Student: The target is translation initiation factor 1A from a Candidatus Lokiarchaeota archaeon: MPSRKSNKNSPHTTRRVRLPDRQDDEMFALVIEIYGGDRMLLKCEDGVTRIGIIRGKIRKRMWCRLGDIVLCIPWDWETKVKGKKEKALIVWRYTRTQVYWLENNGYLNEHLDLNNI

The starting nanobody, numbered sequentially, is: QVQLVESGGGSVQAGGSLRLSCAASGNTDSVEIYGWFRQAPGKEREGVAALLTFGDMTYYADSVKGRFTVSLDNAKNTVYLQMNSLKPEDTALYYCAADDDLKGARIETDSTYQYWGQGTQVTVSA

This is the structural model for those sequences.
Amino acid sequence: MPSRKSNKNSPHTTRRVRLPDRQDDEMFALVIEIYGGDRMLLKCEDGVTRIGIIRGKIRKRMWCRLGDIVLCIPWDWETKVKGKKEKALIVWRYTRTQVYWLENNGYLNEHLDLNNI
Amino acid sequence: QVQLVESGGGSVQAGGSLRLSCAASGNTDSVEIYGWFRQAPGKEREGVAALLTFGDMTYYADSVKGRFTVSLDNAKNTVYLQMNSLKPEDTALYYCAADDDLKGARIETDSTYQYWGQGTQVTVSA
């Protein structure tokens, strides 16, 4: 069985905008409501609405606003309870320039647009 | 550079309760997650409960849900495992574990954790 390297490491495709690490279950999410402190409501790219909690190590350096795009990791370890929202850990926030790049390159789906909420 | 010392183990009859403590020292400000694991004789070590040091995020194995509660006293850097309604199958050596780099979703897997205590024995008699 032949082994080959990933095309993501091609010298002709340099990416400066962080993309989700799918092996760590990272996904894009849209900030749709600010609860205050380190908590907010996220519409995630899988269509699920989750309570986002900013990772403690970066909380002082991450200020999210309505309409921001973030990376999150869903917290699937808690028992799902009807009427109780799931949680996600927020690990990254994109600048507006980075969001434009993501949009122009087709990375953001229909769940990640405030007009579609 | 995090040291963990468990205490509070002992012998109890089925239906009883015990509270385990895990005192953390060293670079504890860097810790993002604490976990409790257990290993019964002849079995692999298994995750029991976990708690993030931020947010209100916890994990419990199905076998202990509703009976065990993990908590953290940040002022004392001490993690607790309250074990109620104990059963003989809860008999095991219980370990406290910690990690300072929470990257994946494998919080129940012992390879995720960098720091470990020496363990405290819990014995539940019928």

Tutor: Every structure and effect here is a computed prediction, without experimental confirmation.

Student: What do D56→Y and I107→L do? In CDR2, D56 makes a backbone hydrogen bond with target K87; in CDR3, I107 rests against target W75 and W77.

Tutor: They are predicted to impair binding. No reliable pose emerges, so the cause is unclear, and we keep the starting design.

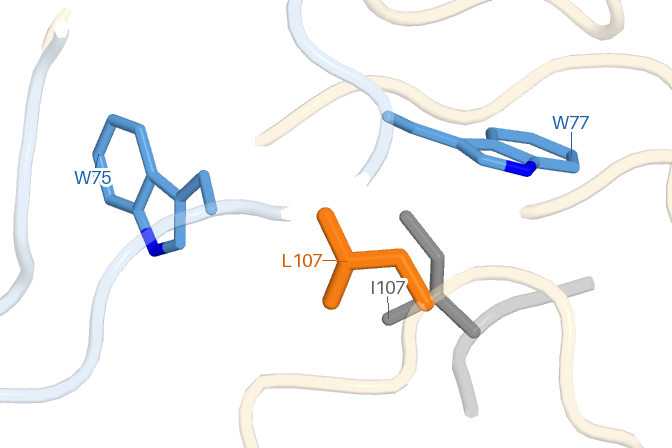
I107→L beside target W75 and W77, with the old side chain gray, the new one orange and target residues blue. Here and below, any dashes link polar atoms that lie close in one sampled model; only those that persist from model to model count as bonds in the text.

Student: And T58→E, G104→N and R106→Y? T58 has a backbone hydrogen bond with target W75, G104 has no consistent partner, and R106 grazes target W77.

Tutor: The modelled interaction gets weaker. The placement is too uncertain to blame any one mutation.

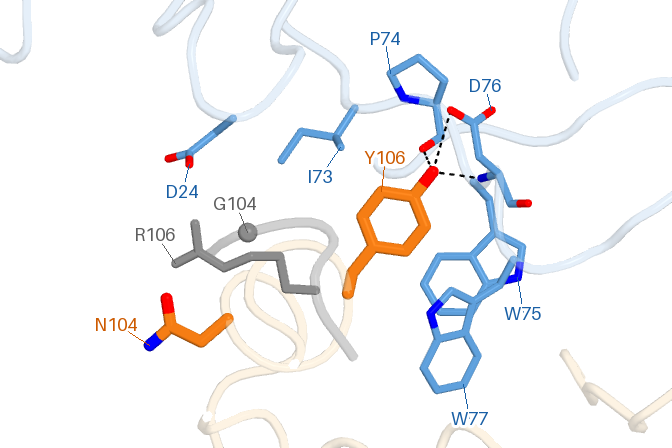
R106→Y and G104→N near target D24 and I73 through W77.

Student: What about A105→S and E108→N in CDR3? Both residues brush target W77, and A105 also target D25.

Tutor: Predicted affinity increases, making this the working design. N108 packs against W77, while S105 adds a faint contact with target D24. Removing a negative charge near target D76 and E78 may help, though neither mutation is tested alone.

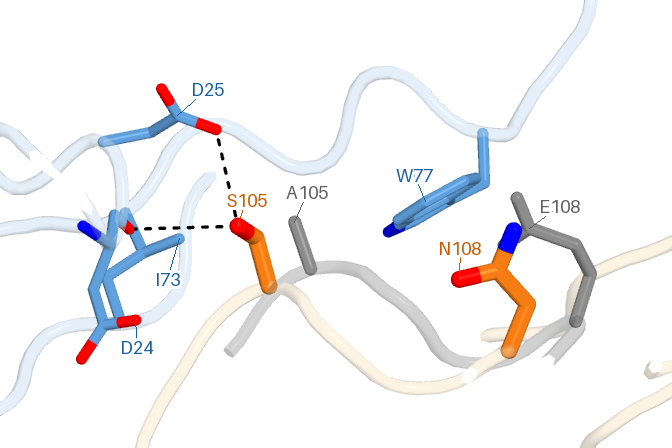
A105→S and E108→N with target D24, D25, I73 and W77.

Student: Next are G55→L and I107→K. G55 hydrogen-bonds through the backbone with target R39, and I107 lies against the two target tryptophans.

Tutor: The modelled interface deteriorates sharply, with no dependable pose. Leucine may crowd the CDR2 turn, and lysine may be costly to bury against those rings.

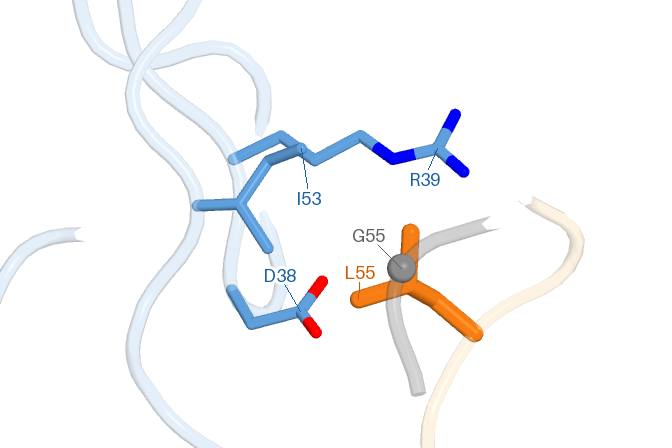
G55→L near target D38, R39 and I53.

Student: Suppose I107→L comes with D100→L, where D100 has a backbone hydrogen bond with target K57?

Tutor: That variant is inferior by the score. L100 keeps the bond, but L107 packs only against target W75. Losing the W77 contact, or an acid near K57, could explain it.

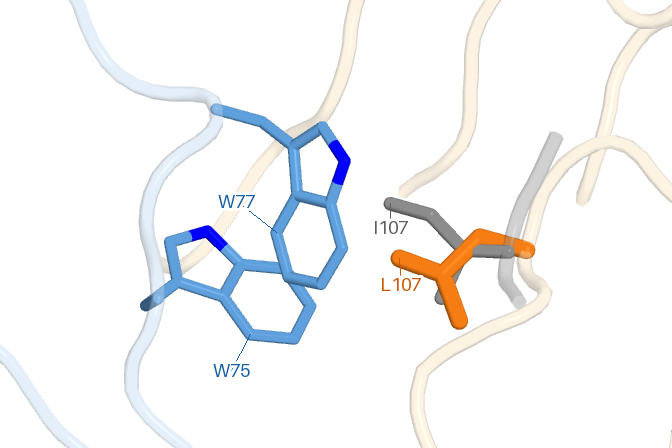
I107→L next to target W75 and W77.

Student: How about F54→L and T58→V? F54 lies across target R55, G56 and L89, and T58 bonds with target W75.

Tutor: Predicted affinity decreases. L54 meets target R59 instead, and V58 loses its bond, merely skimming target W77 and E78. The binder's D56 bond and N108 packing also go. Leucine probably cannot cover the surface that the flat ring did.

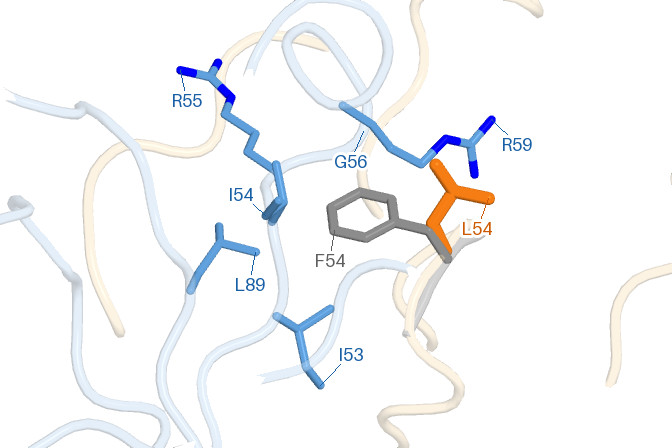
F54→L among target I53 through G56, R59 and L89.

Student: And F54→L with L102→Y? CDR3's L102 packs against target L89 and has a backbone hydrogen bond with target R55.

Tutor: The modelled interaction gets much weaker, and the binder cannot be placed with confidence. Both replaced residues touched L89, so disturbing them together may undermine that patch.

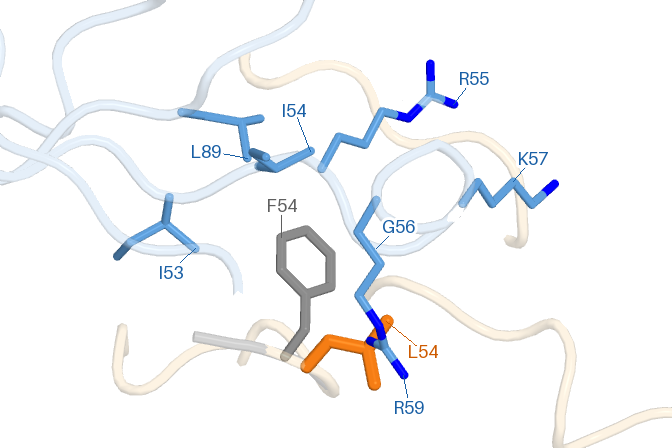
F54→L, overlaid on the earlier design's pose, with target I53 through K57, R59 and L89.

Student: What happens with G55→A, M57→E and I107→L? G55 bonds with target R39, M57 touches target I53, W75 and K87, and I107 touches both tryptophans.

Tutor: They are predicted to improve binding, and all carry forward. The pose shifts: E57 forms salt bridges with target R39 and K87, while A55 only brushes R39 and I53. L107 packs against target W75 through W77 and pairs backbones with D76 and W77. Binder A50 and F54 gain contacts, while the D56 bond to K87 and T58's bond go. An acid between two basic residues plausibly helps, and leucine's value at 107 seems to depend on context.

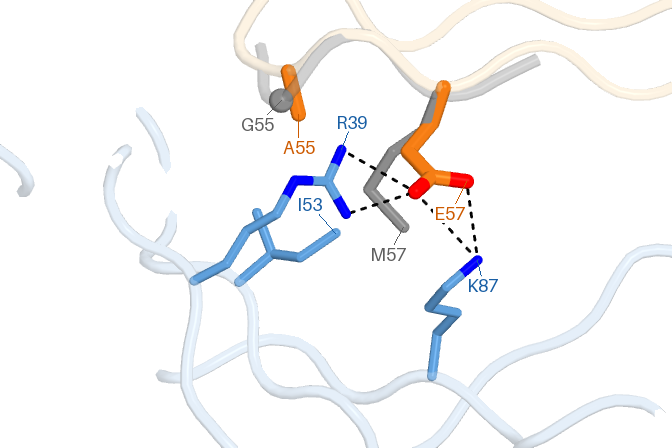
M57→E and G55→A with target R39, I53 and K87, the old binder overlaid on the new pose.

Student: Then D56→G, L102→Y and K103→H? D56 now has a backbone bond with target R39, L102 packs against target W75 and L89, and K103 forms a salt bridge with target D24.

Tutor: Predicted affinity falls steeply. G56 has no lasting contact, and Y102 and H103 make only glancing ones. Mostly neutral histidine loses the salt bridge, and tyrosine's hydroxyl may suit the nonpolar patch poorly.

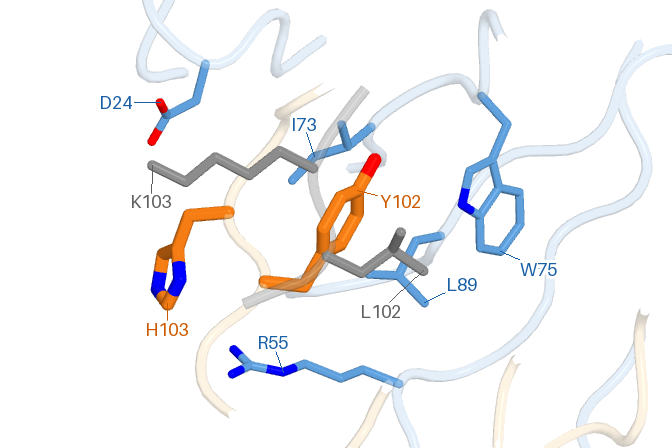
L102→Y and K103→H near target D24, R55, I73, W75 and L89.

Student: What of L102→F and N108→K? L102 sits against target W75 and L89; N108 pairs backbones with target W77 and packs against it and E78.

Tutor: This variant is far inferior by the score. F102 packs only against L89, while K108 retains W77 packing but loses the backbone bond and E78. Either change could have unsettled CDR3.

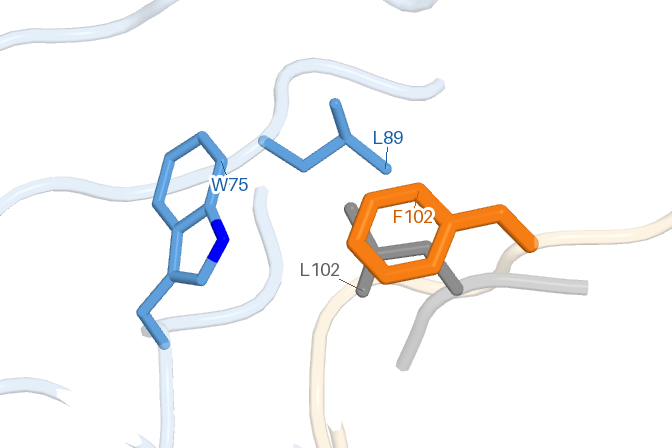
L102→F beside target W75 and L89.

Student: And L52→F with S105→W? CDR2's L52 rests on target W75, and S105 skims target P74 through D76.

Tutor: They are predicted to impair binding severely, leaving no trustworthy pose. Two bulkier side chains may not fit around W75.

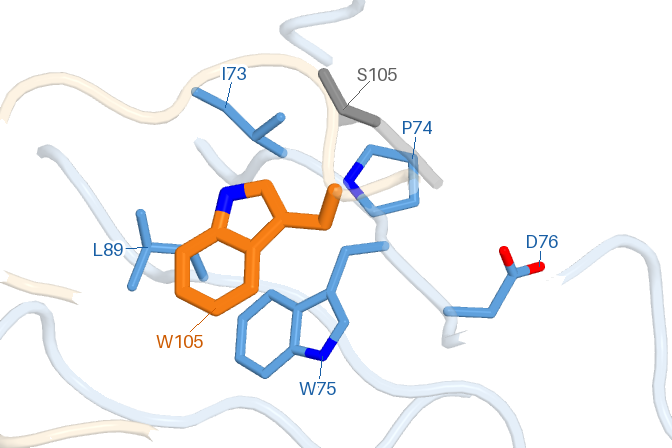
S105→W, overlaid on the earlier design's pose, with target I73 through D76 and L89.

Student: How do D100→S and L102→V fare? D100 bonds with target K57, and L102 contacts target W75 and L89.

Tutor: The modelled interface deteriorates. S100 preserves the backbone bond, but V102 loses W75 and scarcely reaches L89. Valine is probably too short here.

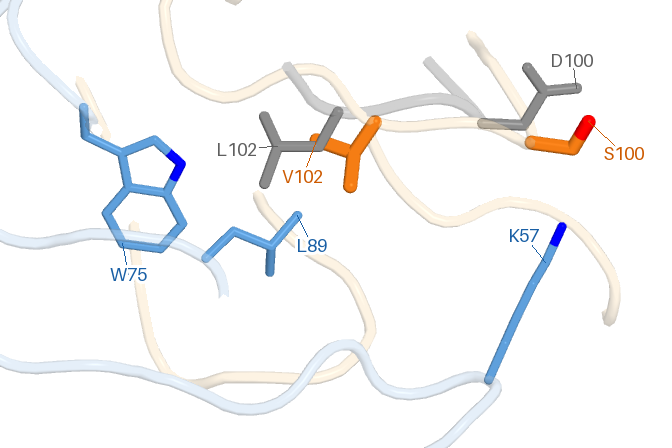
L102→V and D100→S with target K57, W75 and L89.

Student: Consider Y59→W, G104→Y and R106→K. Y59 hydrogen-bonds with target W75 and packs against W77, G104 lightly touches the target around D24 and P74, and R106 leans on target E78.

Tutor: Predicted affinity decreases greatly. In a shifted pose, Y104 hydrogen-bonds with target D24 and K106 forms a salt bridge with target D76. But W59 loses the W75 bond, and binder A50 and F54 lose packing. Bulk at 104 may displace the loop, costing more than the new contacts repay.

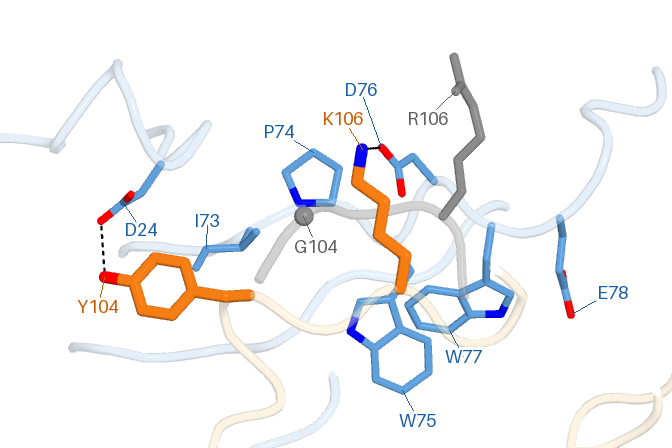
R106→K and G104→Y near target D24 and I73 through E78.

Student: What about L52→V with L102→F? Both leucines touch target W75, and L102 also target L89.

Tutor: The modelled interaction gets stronger, giving a new working design. V52 and F102 keep those contacts, the backbone bond with target R39 passes from D56 to A55, and E57 loses some packing. Trimming one side chain may make room for the other's ring. F102 fared badly alongside K108 and L52, so its companions seem to matter.

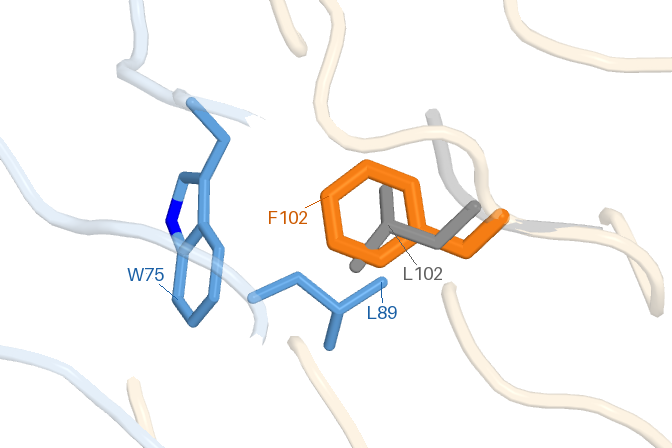
L102→F with target W75 and L89.

Student: And D101→R with N108→D? D101 forms a salt bridge with target R55, while N108 contacts target W77 and E78.

Tutor: The modelled interface deteriorates badly. R101 pairs with target D24 but brings a positive charge close to R55. D108 loses the backbone bond with W77 and the packing on E78. Both plausibly suffer from nearby like charges.

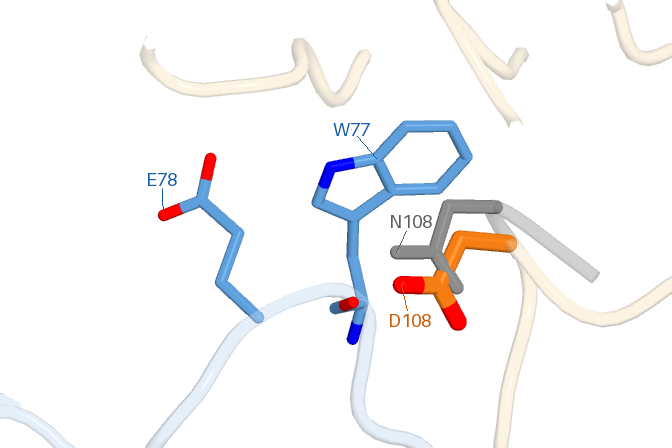
N108→D beside target W77 and E78.

Student: What do D100→E and K103→W do? D100 bonds with target K57, and K103 pairs with target D24.

Tutor: They are predicted to impair binding greatly. E100 keeps its bond, but W103 forfeits the salt bridge and only grazes target R4, I73 and L89. Binder V52 and L107 also stop packing against target W75. Losing the lysine seems the likelier cause, though it is not isolated.

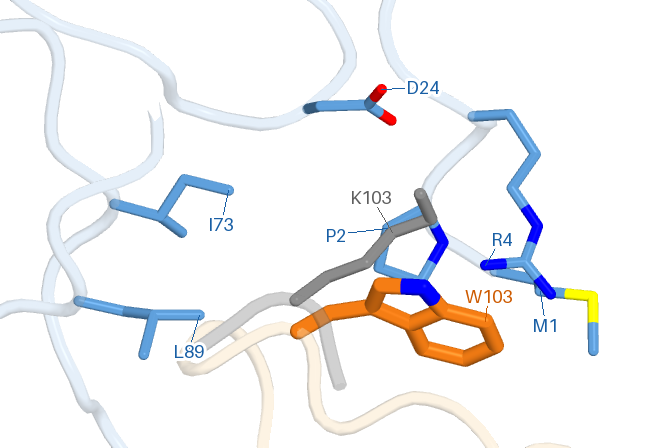
K103→W among target residues including R4, D24, I73 and L89.

Student: Which design comes out best?

Tutor: The one carrying L52→V, G55→A, M57→E, L102→F, A105→S, I107→L and E108→N. It is far superior to the start by the score, with a moderately confident modelled interface. Its sequence is: QVQLVESGGGSVQAGGSLRLSCAASGNTDSVEIYGWFRQAPGKEREGVAALVTFADETYYADSVKGRFTVSLDNAKNTVYLQMNSLKPEDTALYYCAADDDFKGSRLNTDSTYQYWGQGTQVTVSA

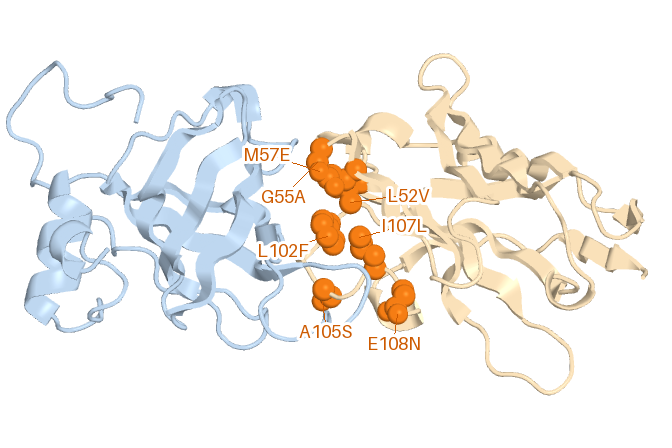
The final complex, with the target pale blue, the binder pale orange and side chains that differ from the start as orange spheres.

Student: So what does this target want from a binder?

Tutor: The predictions favor fitted nonpolar packing around target W75, W77 and L89, supplied by binder V52, F54, Y59, F102 and L107. They favor backbone pairing with target W75 through W77, through G104, L107 and a neutral N108. Around that core, they favor complementary charges: binder E57 between target R39 and K87, E32 and D101 by target R55, and K103 by target D24.

Mutations came in groups, so individual lessons are tentative. Still, the predictions argue against bulk at binder positions 55, 104 and 105, shrinking 54 or 102, tyrosine at 102, charge at 107 or 108, and giving up the salt bridges at 101 and 103.